Scientist: The target is a DUF5659 domain-containing protein from Eubacteriales, or possibly one domain of it, and the binder is a 92-residue minibinder.

Target sequence: MKDLNKEKDFKKPFMVFSDKLAAYLIFNQVKLLKVRPDIQDFSKNVYIFKNMKEIETLIQEYNDQLALS

Starting binder: QLSREEFRRLGFKSKEEMDRKIDFFSSALRKFARETREEGLPDLEILSQRFQILRDGKKDYNVVIFEEKNGTIFELKSKNGYDFEVKRIKKQ

This is the structural model for those sequences.
Amino acid sequence: MKDLNKEKDFKKPFMVFSDKLAAYLIFNQVKLLKVRPDIQDFSKNVYIFKNMKEIETLIQEYNDQLALS
Amino acid sequence: QLSREEFRRLGFKSKEEMDRKIDFFSSALRKFARETREEGLPDLEILSQRFQILRDGKKDYNVVIFEEKNGTIFELKSKNGYDFEVKRIKKQ
Repeated sequence: MKDLNKEKDFKKPFMVFSDKLAAYLIFNQVKLLKVRPDIQDFSKNVYIFKNMKEIETLIQEYNDQLALS
Repeated sequence: QLSREEFRRLGFKSKEEMDRKIDFFSSALRKFARETREEGLPDLEILSQRFQILRDGKKDYNVVIFEEKNGTIFELKSKNGYDFEVKRIKKQ
């Protein structure tokens, strides 16, 4: 467990580069703050979420569901 | 406020249904954000978001509503239980 990363992540928004993960987080009521283009590929989006404790658990659940597919 | 299980039961009756809705919604998000930028609008700053279940006789529709900083309301509504349509509404 990386407590130092959690403290620094607490002060910064959580960035998501996957449309599917972003959709999953939105459906699970994580607060979306901003959408902007990815500077490395303007055809793609960066989704910026409020940094919330639930995000780590939700990402794990999302990844677990992908593994079962 | 809906619990995660209530949300899944109302909008996702199976893992396969959830995967399909996630795929369709993610496609709508990508299209929505890209088209807004191509129209010359700034980065989207979201002030609020709501998740609703709209009941229309025979069907329940998932609706996600974003209010952005300049007062515009974006309504992403499922079309037939899976496809999402984007509707732009200027809020007074």

How does the starting design sit?

Colleague: Its second helix lays I22, F25 and L29 across a hydrophobic patch around target A23, I26 and F27, while binder R30 forms a salt bridge with target D19. Its first strand pairs with a target strand, through backbone hydrogen bonds from L44 and I46 to target V35 and L33. All structures and outcomes here come from computation, not laboratory measurement.

Scientist: Call the best design so far the parent sequence. What happens with the binder substitutions M18→F, S26→E and L44→F?

Colleague: This variant scores below the parent sequence. Binder S26 lay against target D19 and K20, so a glutamate might crowd the site or repel the aspartate. However, the new complex cannot be modelled reliably, and no single substitution can be blamed.

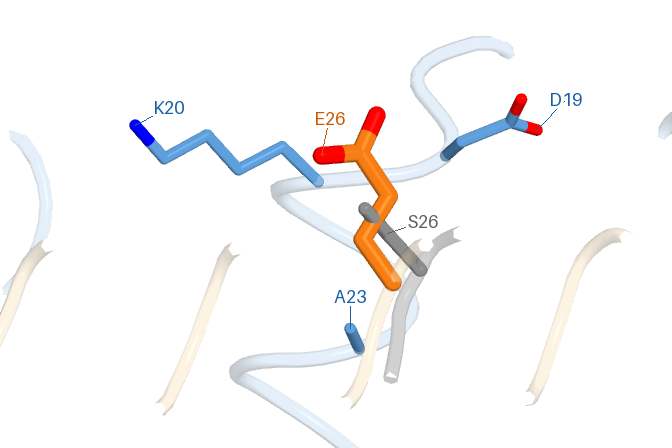
S26→E near target D19, K20 and A23, with the old side chain gray, the new one orange and target residues blue. Each close-up shows one of several predicted models, with close polar atoms joined by dashes; only those that persist from model to model count as bonds in the text.

Scientist: What about K21→M, F25→V and E45→F?

Colleague: They are predicted to be tolerated, without gain, so the parent sequence stays. Binder M21 and F45 keep their predecessors' partners, target F27 and K34. The smaller V25 still meets target A23 but no longer reaches I26 or F27.

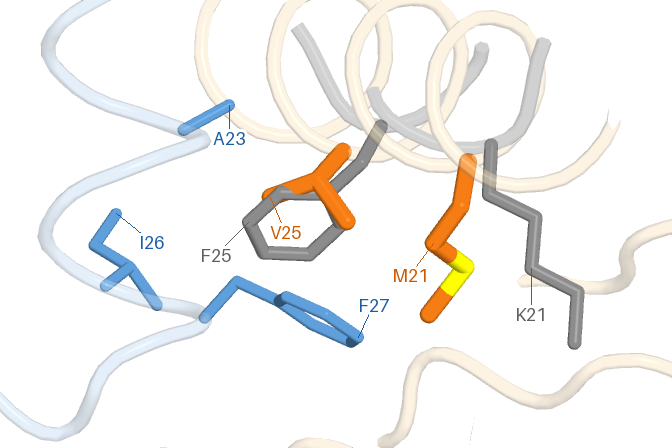
F25→V and K21→M with target A23, I26 and F27.

Scientist: And F51→T, in the first strand?

Colleague: It scores about level and is not kept. The phenylalanine had no consistent target contact, and threonine only grazes target I26 and Q29.

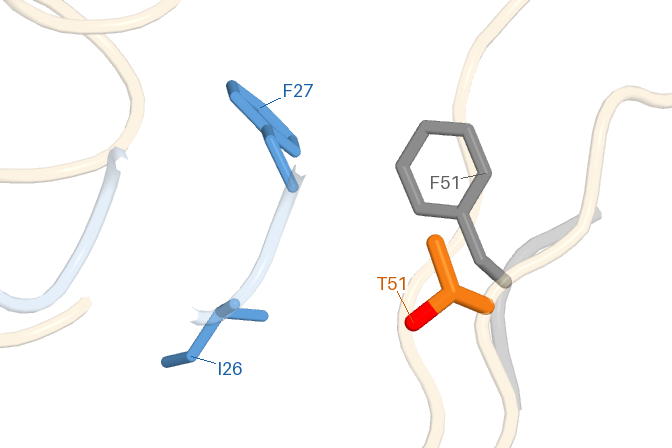
F51→T with target I26 and F27.

Scientist: What does E6→P do in the first helix?

Colleague: Predicted affinity rises sharply, and this becomes the parent sequence. The glutamate had no stable partner, whereas proline rests against target E61 and Q65. Binder L2, S3 and R4 now engage that pair too, the latter two through backbone hydrogen bonds, although some contacts with target Y24, F27 and N28 go. Plausibly, proline shapes the start of the helix while removing a negative charge near target E61.

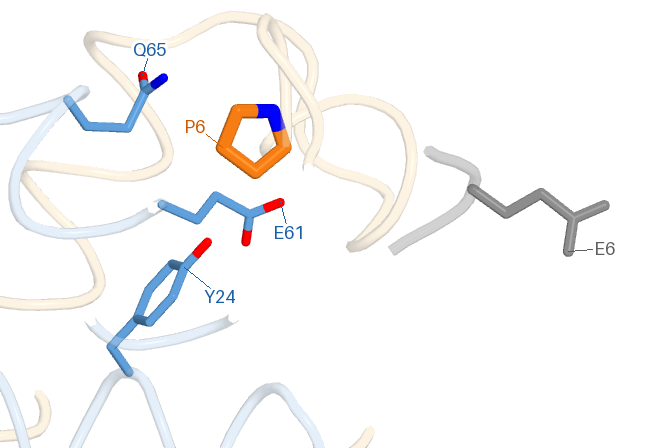
E6→P with target Y24, E61 and Q65, the old binder superimposed on the new pose.

Scientist: How does S3→Y fare in the preceding loop?

Colleague: Predicted affinity hardly moves, so serine stays. Tyrosine finds no lasting contact, and binder residues 2 to 4 lose their links to target E61 and Q65. Those links alone therefore seem not to explain the proline's benefit.

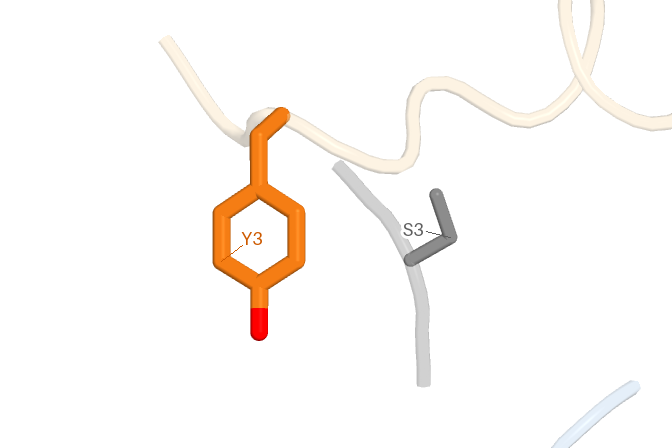
S3→Y, with the old binder superimposed on the new pose.

Scientist: And P6→E with N80→D and E85→D?

Colleague: The calculation disfavors this variant. Position 6 lets go of target E61 and Q65, as does the preceding loop. Binder positions 80 and 85 have no regular target contact before or after, making the lost proline the likeliest cause, though it is not isolated here.

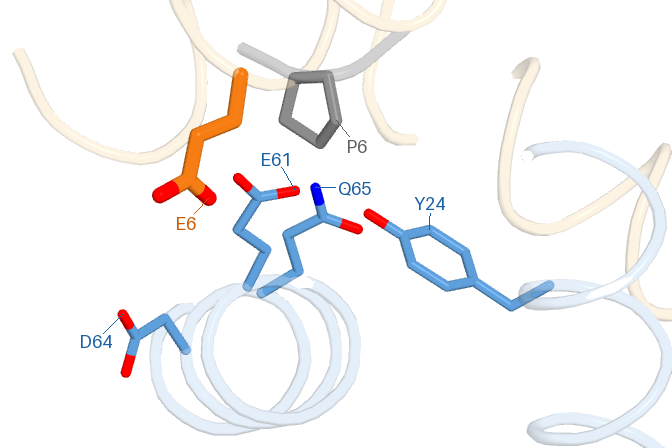
P6→E with target Y24, E61, D64 and Q65.

Scientist: What about P42→D, in the loop before the first strand?

Colleague: It is predicted to be tolerated but is not adopted. Either residue only skims target V35, R36 and P37. Binder D43 gains a salt bridge to target R36, with no evident benefit.

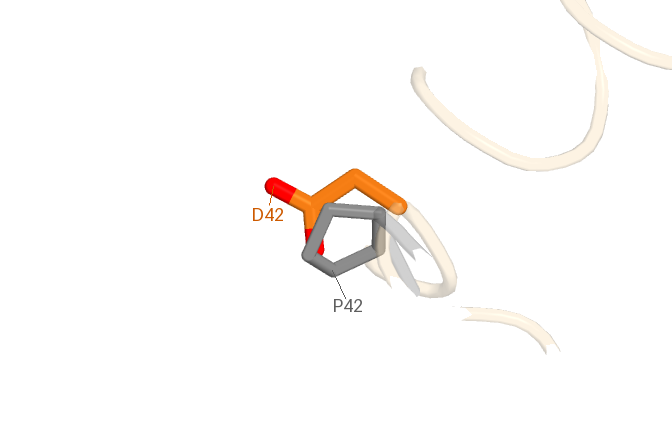
The binder substitution P42→D.

Scientist: And R9→Y, in the first helix?

Colleague: Predicted affinity falls steeply. In the parent sequence, arginine hydrogen-bonds to target N28 and forms a salt bridge with target E61. Tyrosine does neither, and binder residues 2 to 4 also lose contacts. The long, positive side chain probably anchors this end of the binder.

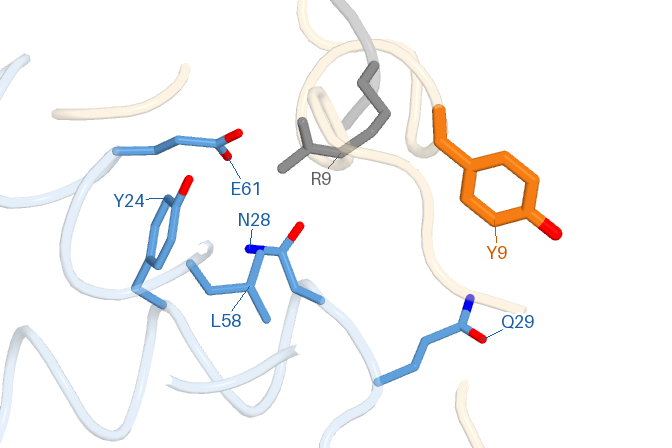
R9→Y with target Y24, N28, Q29, L58 and E61.

Scientist: What does F51→T do with P6 present?

Colleague: It scores above the parent sequence and is carried forward. Here the phenylalanine lay against target F27, while threonine meets target I26 and makes a backbone hydrogen bond to Q29. Binder I53 picks up target F27. The smaller residue may let the strand settle more snugly, and its earlier neutral result shows that the background matters.

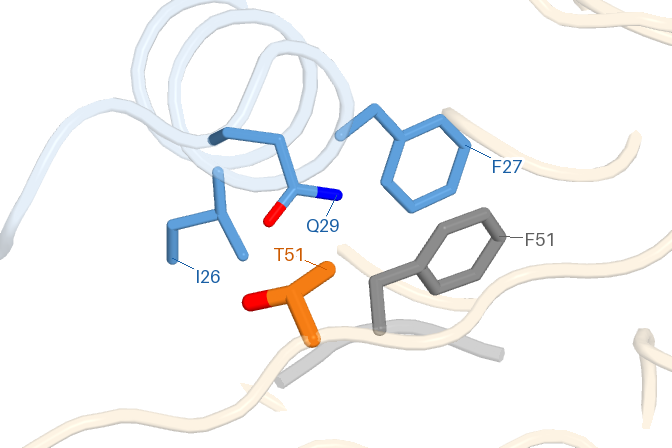
F51→T with target I26, F27 and Q29.

Scientist: How about K21→I, I22→V and A33→V, all in the second helix?

Colleague: Together they are predicted to be damaging. Binder I21 retains target F27, V22 trades target K20 and F27 for A23, and V33 sits more firmly against target V35 and N45. Elsewhere, binder L29 and V64 lose target I26, and binder I53 loses target F27. Poorer coverage of that patch may outweigh the gains.

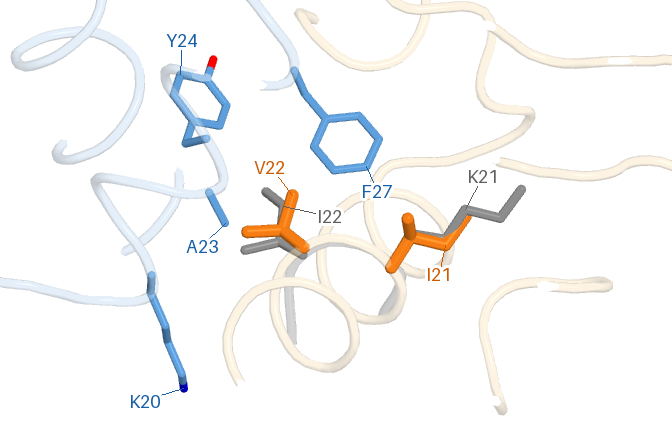
I22→V and K21→I with target K20, A23, Y24 and F27.

Scientist: And L29→Y, in the same helix?

Colleague: That scores far below the parent sequence. Leucine fits among target A22, I26 and Y47. Tyrosine keeps the last but swaps the others for target L32, and binder T51 also loses target I26. The larger, polar-tipped ring probably fits this hydrophobic site badly.

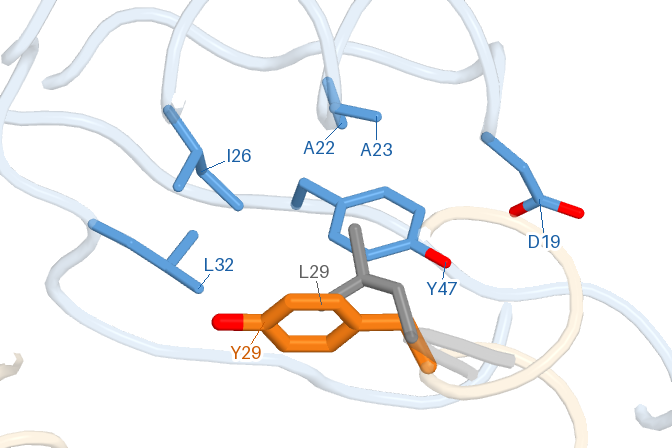
L29→Y with target A22, I26, L32 and Y47 among its neighbors.

Scientist: What follows from F12→V, R37→I and Q49→L?

Colleague: Predicted affinity falls. Binder V12 no longer reaches target F27. Binder R37 hydrogen-bonded to target F42 and N45, and Q49 to target V30 through L32. Their replacements offer only packing, I37 against target V35 through P37 and L49 against target I26. Any of these losses could matter.

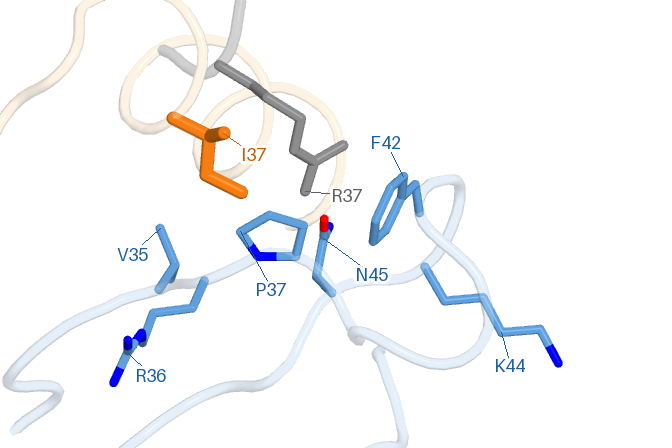
R37→I with target V35, R36, P37, F42, K44 and N45.

Scientist: And I22→V, S26→G and N62→V?

Colleague: The calculation favors this variant, and all three enter the parent sequence. Binder V22 keeps target K20, Y24 and F27 and adds A23. Glycine gives up serine's packing against target D19 and K20, only brushing D19 and A23. In the binder's second strand, position 62 newly reaches target F27. Smaller helix residues and an added hydrophobic contact may improve the fit, but none can be credited alone, and V22 also appeared in a disfavored variant.

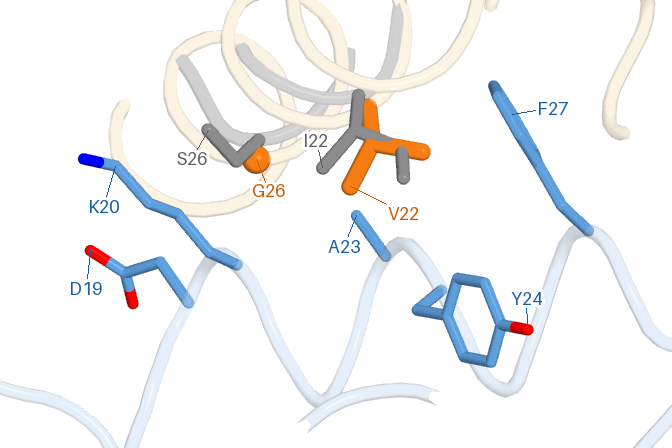
I22→V and S26→G with target D19, K20, A23, Y24 and F27.

Scientist: What about K15→L, early in the second helix?

Colleague: It scores about the same, so lysine remains. Leucine still touches target Q65 but loses the contact with L68 and the hydrogen bonds to Q65 and S69. New interactions, including a salt bridge from binder D19 to target K20, may compensate.

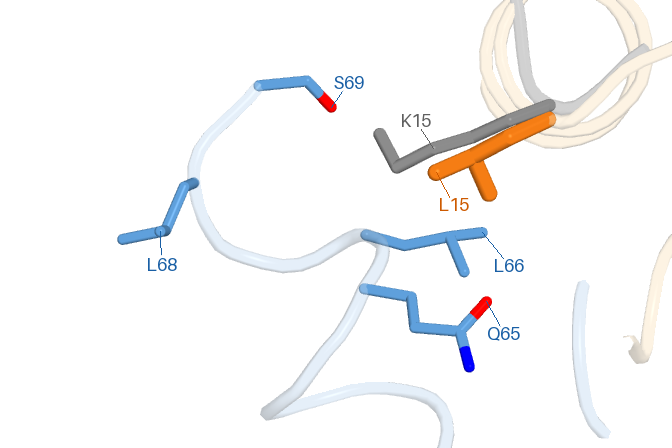
K15→L with target Q65, L66, L68 and S69.

Scientist: And F7→Y, K21→F and P42→S?

Colleague: The set is predicted to be tolerated and is not kept. Binder position 7 stays disengaged, F21 leans on target F27 where lysine scarcely reached, and S42 loses proline's faint contacts.

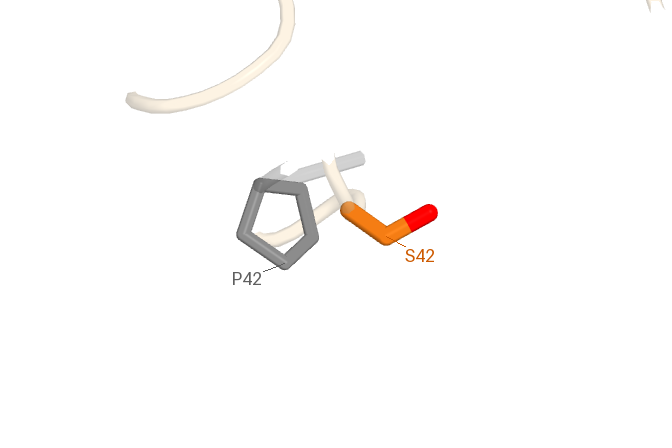
The binder substitution P42→S.

Scientist: What does P42→S do by itself?

Colleague: Alone, it scores below the parent sequence. Serine, like proline, lightly touches target V35 through P37. Binder V22 loses target A23, but that also happened in the tolerated set, so the contacts do not explain the drop.

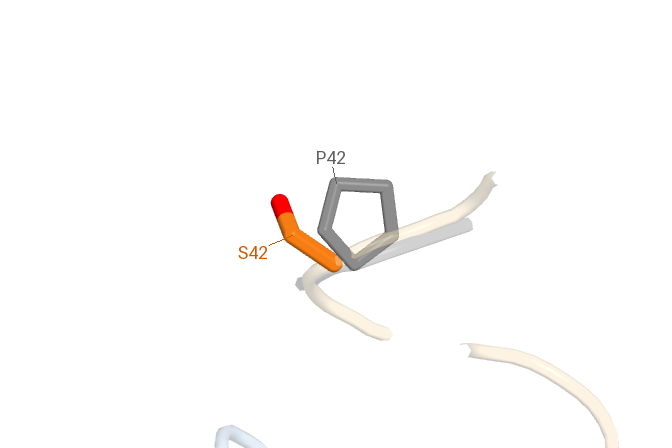
P42→S as a single substitution.

Scientist: Which design comes out best?

Colleague: The one carrying E6→P, I22→V, S26→G, F51→T and N62→V. It scores far above the start, with a confidently predicted interface.

Its sequence is: QLSREPFRRLGFKSKEEMDRKVDFFGSALRKFARETREEGLPDLEILSQRTQILRDGKKDYVVVIFEEKNGTIFELKSKNGYDFEVKRIKKQ

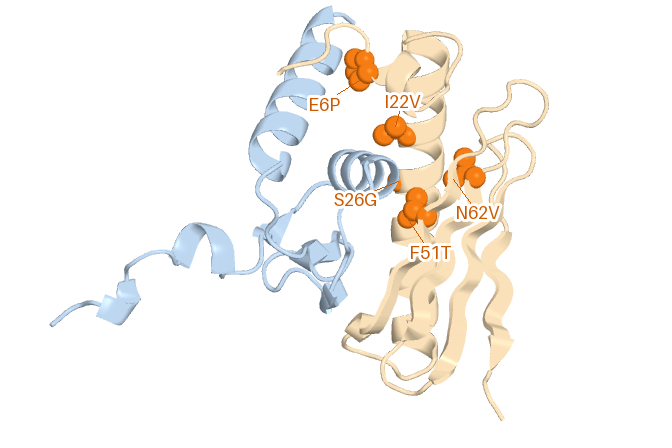
The final complex, with the target pale blue, the binder pale orange and side chains changed from the start as orange spheres.

Scientist: So what does this target want from a binder?

Colleague: The predictions favor well-fitted hydrophobic cover over target A23, I26 and F27. That means leucine at binder position 29, supported by F25, I53 and V64, with V22, G26 and V62 taken as a set. Near target E61, they favor proline at binder position 6 and arginine at 9, and threonine at 51 helps once that proline is present. The best design also retains strand pairing through binder L44 and I46, and polar contacts from R30, R37 and Q49.

They argue most strongly against tyrosine at binder position 9 or 29 and glutamate at 6. They also disfavor serine alone at 42, and shrinking F12 while making positions 37 and 49 hydrophobic.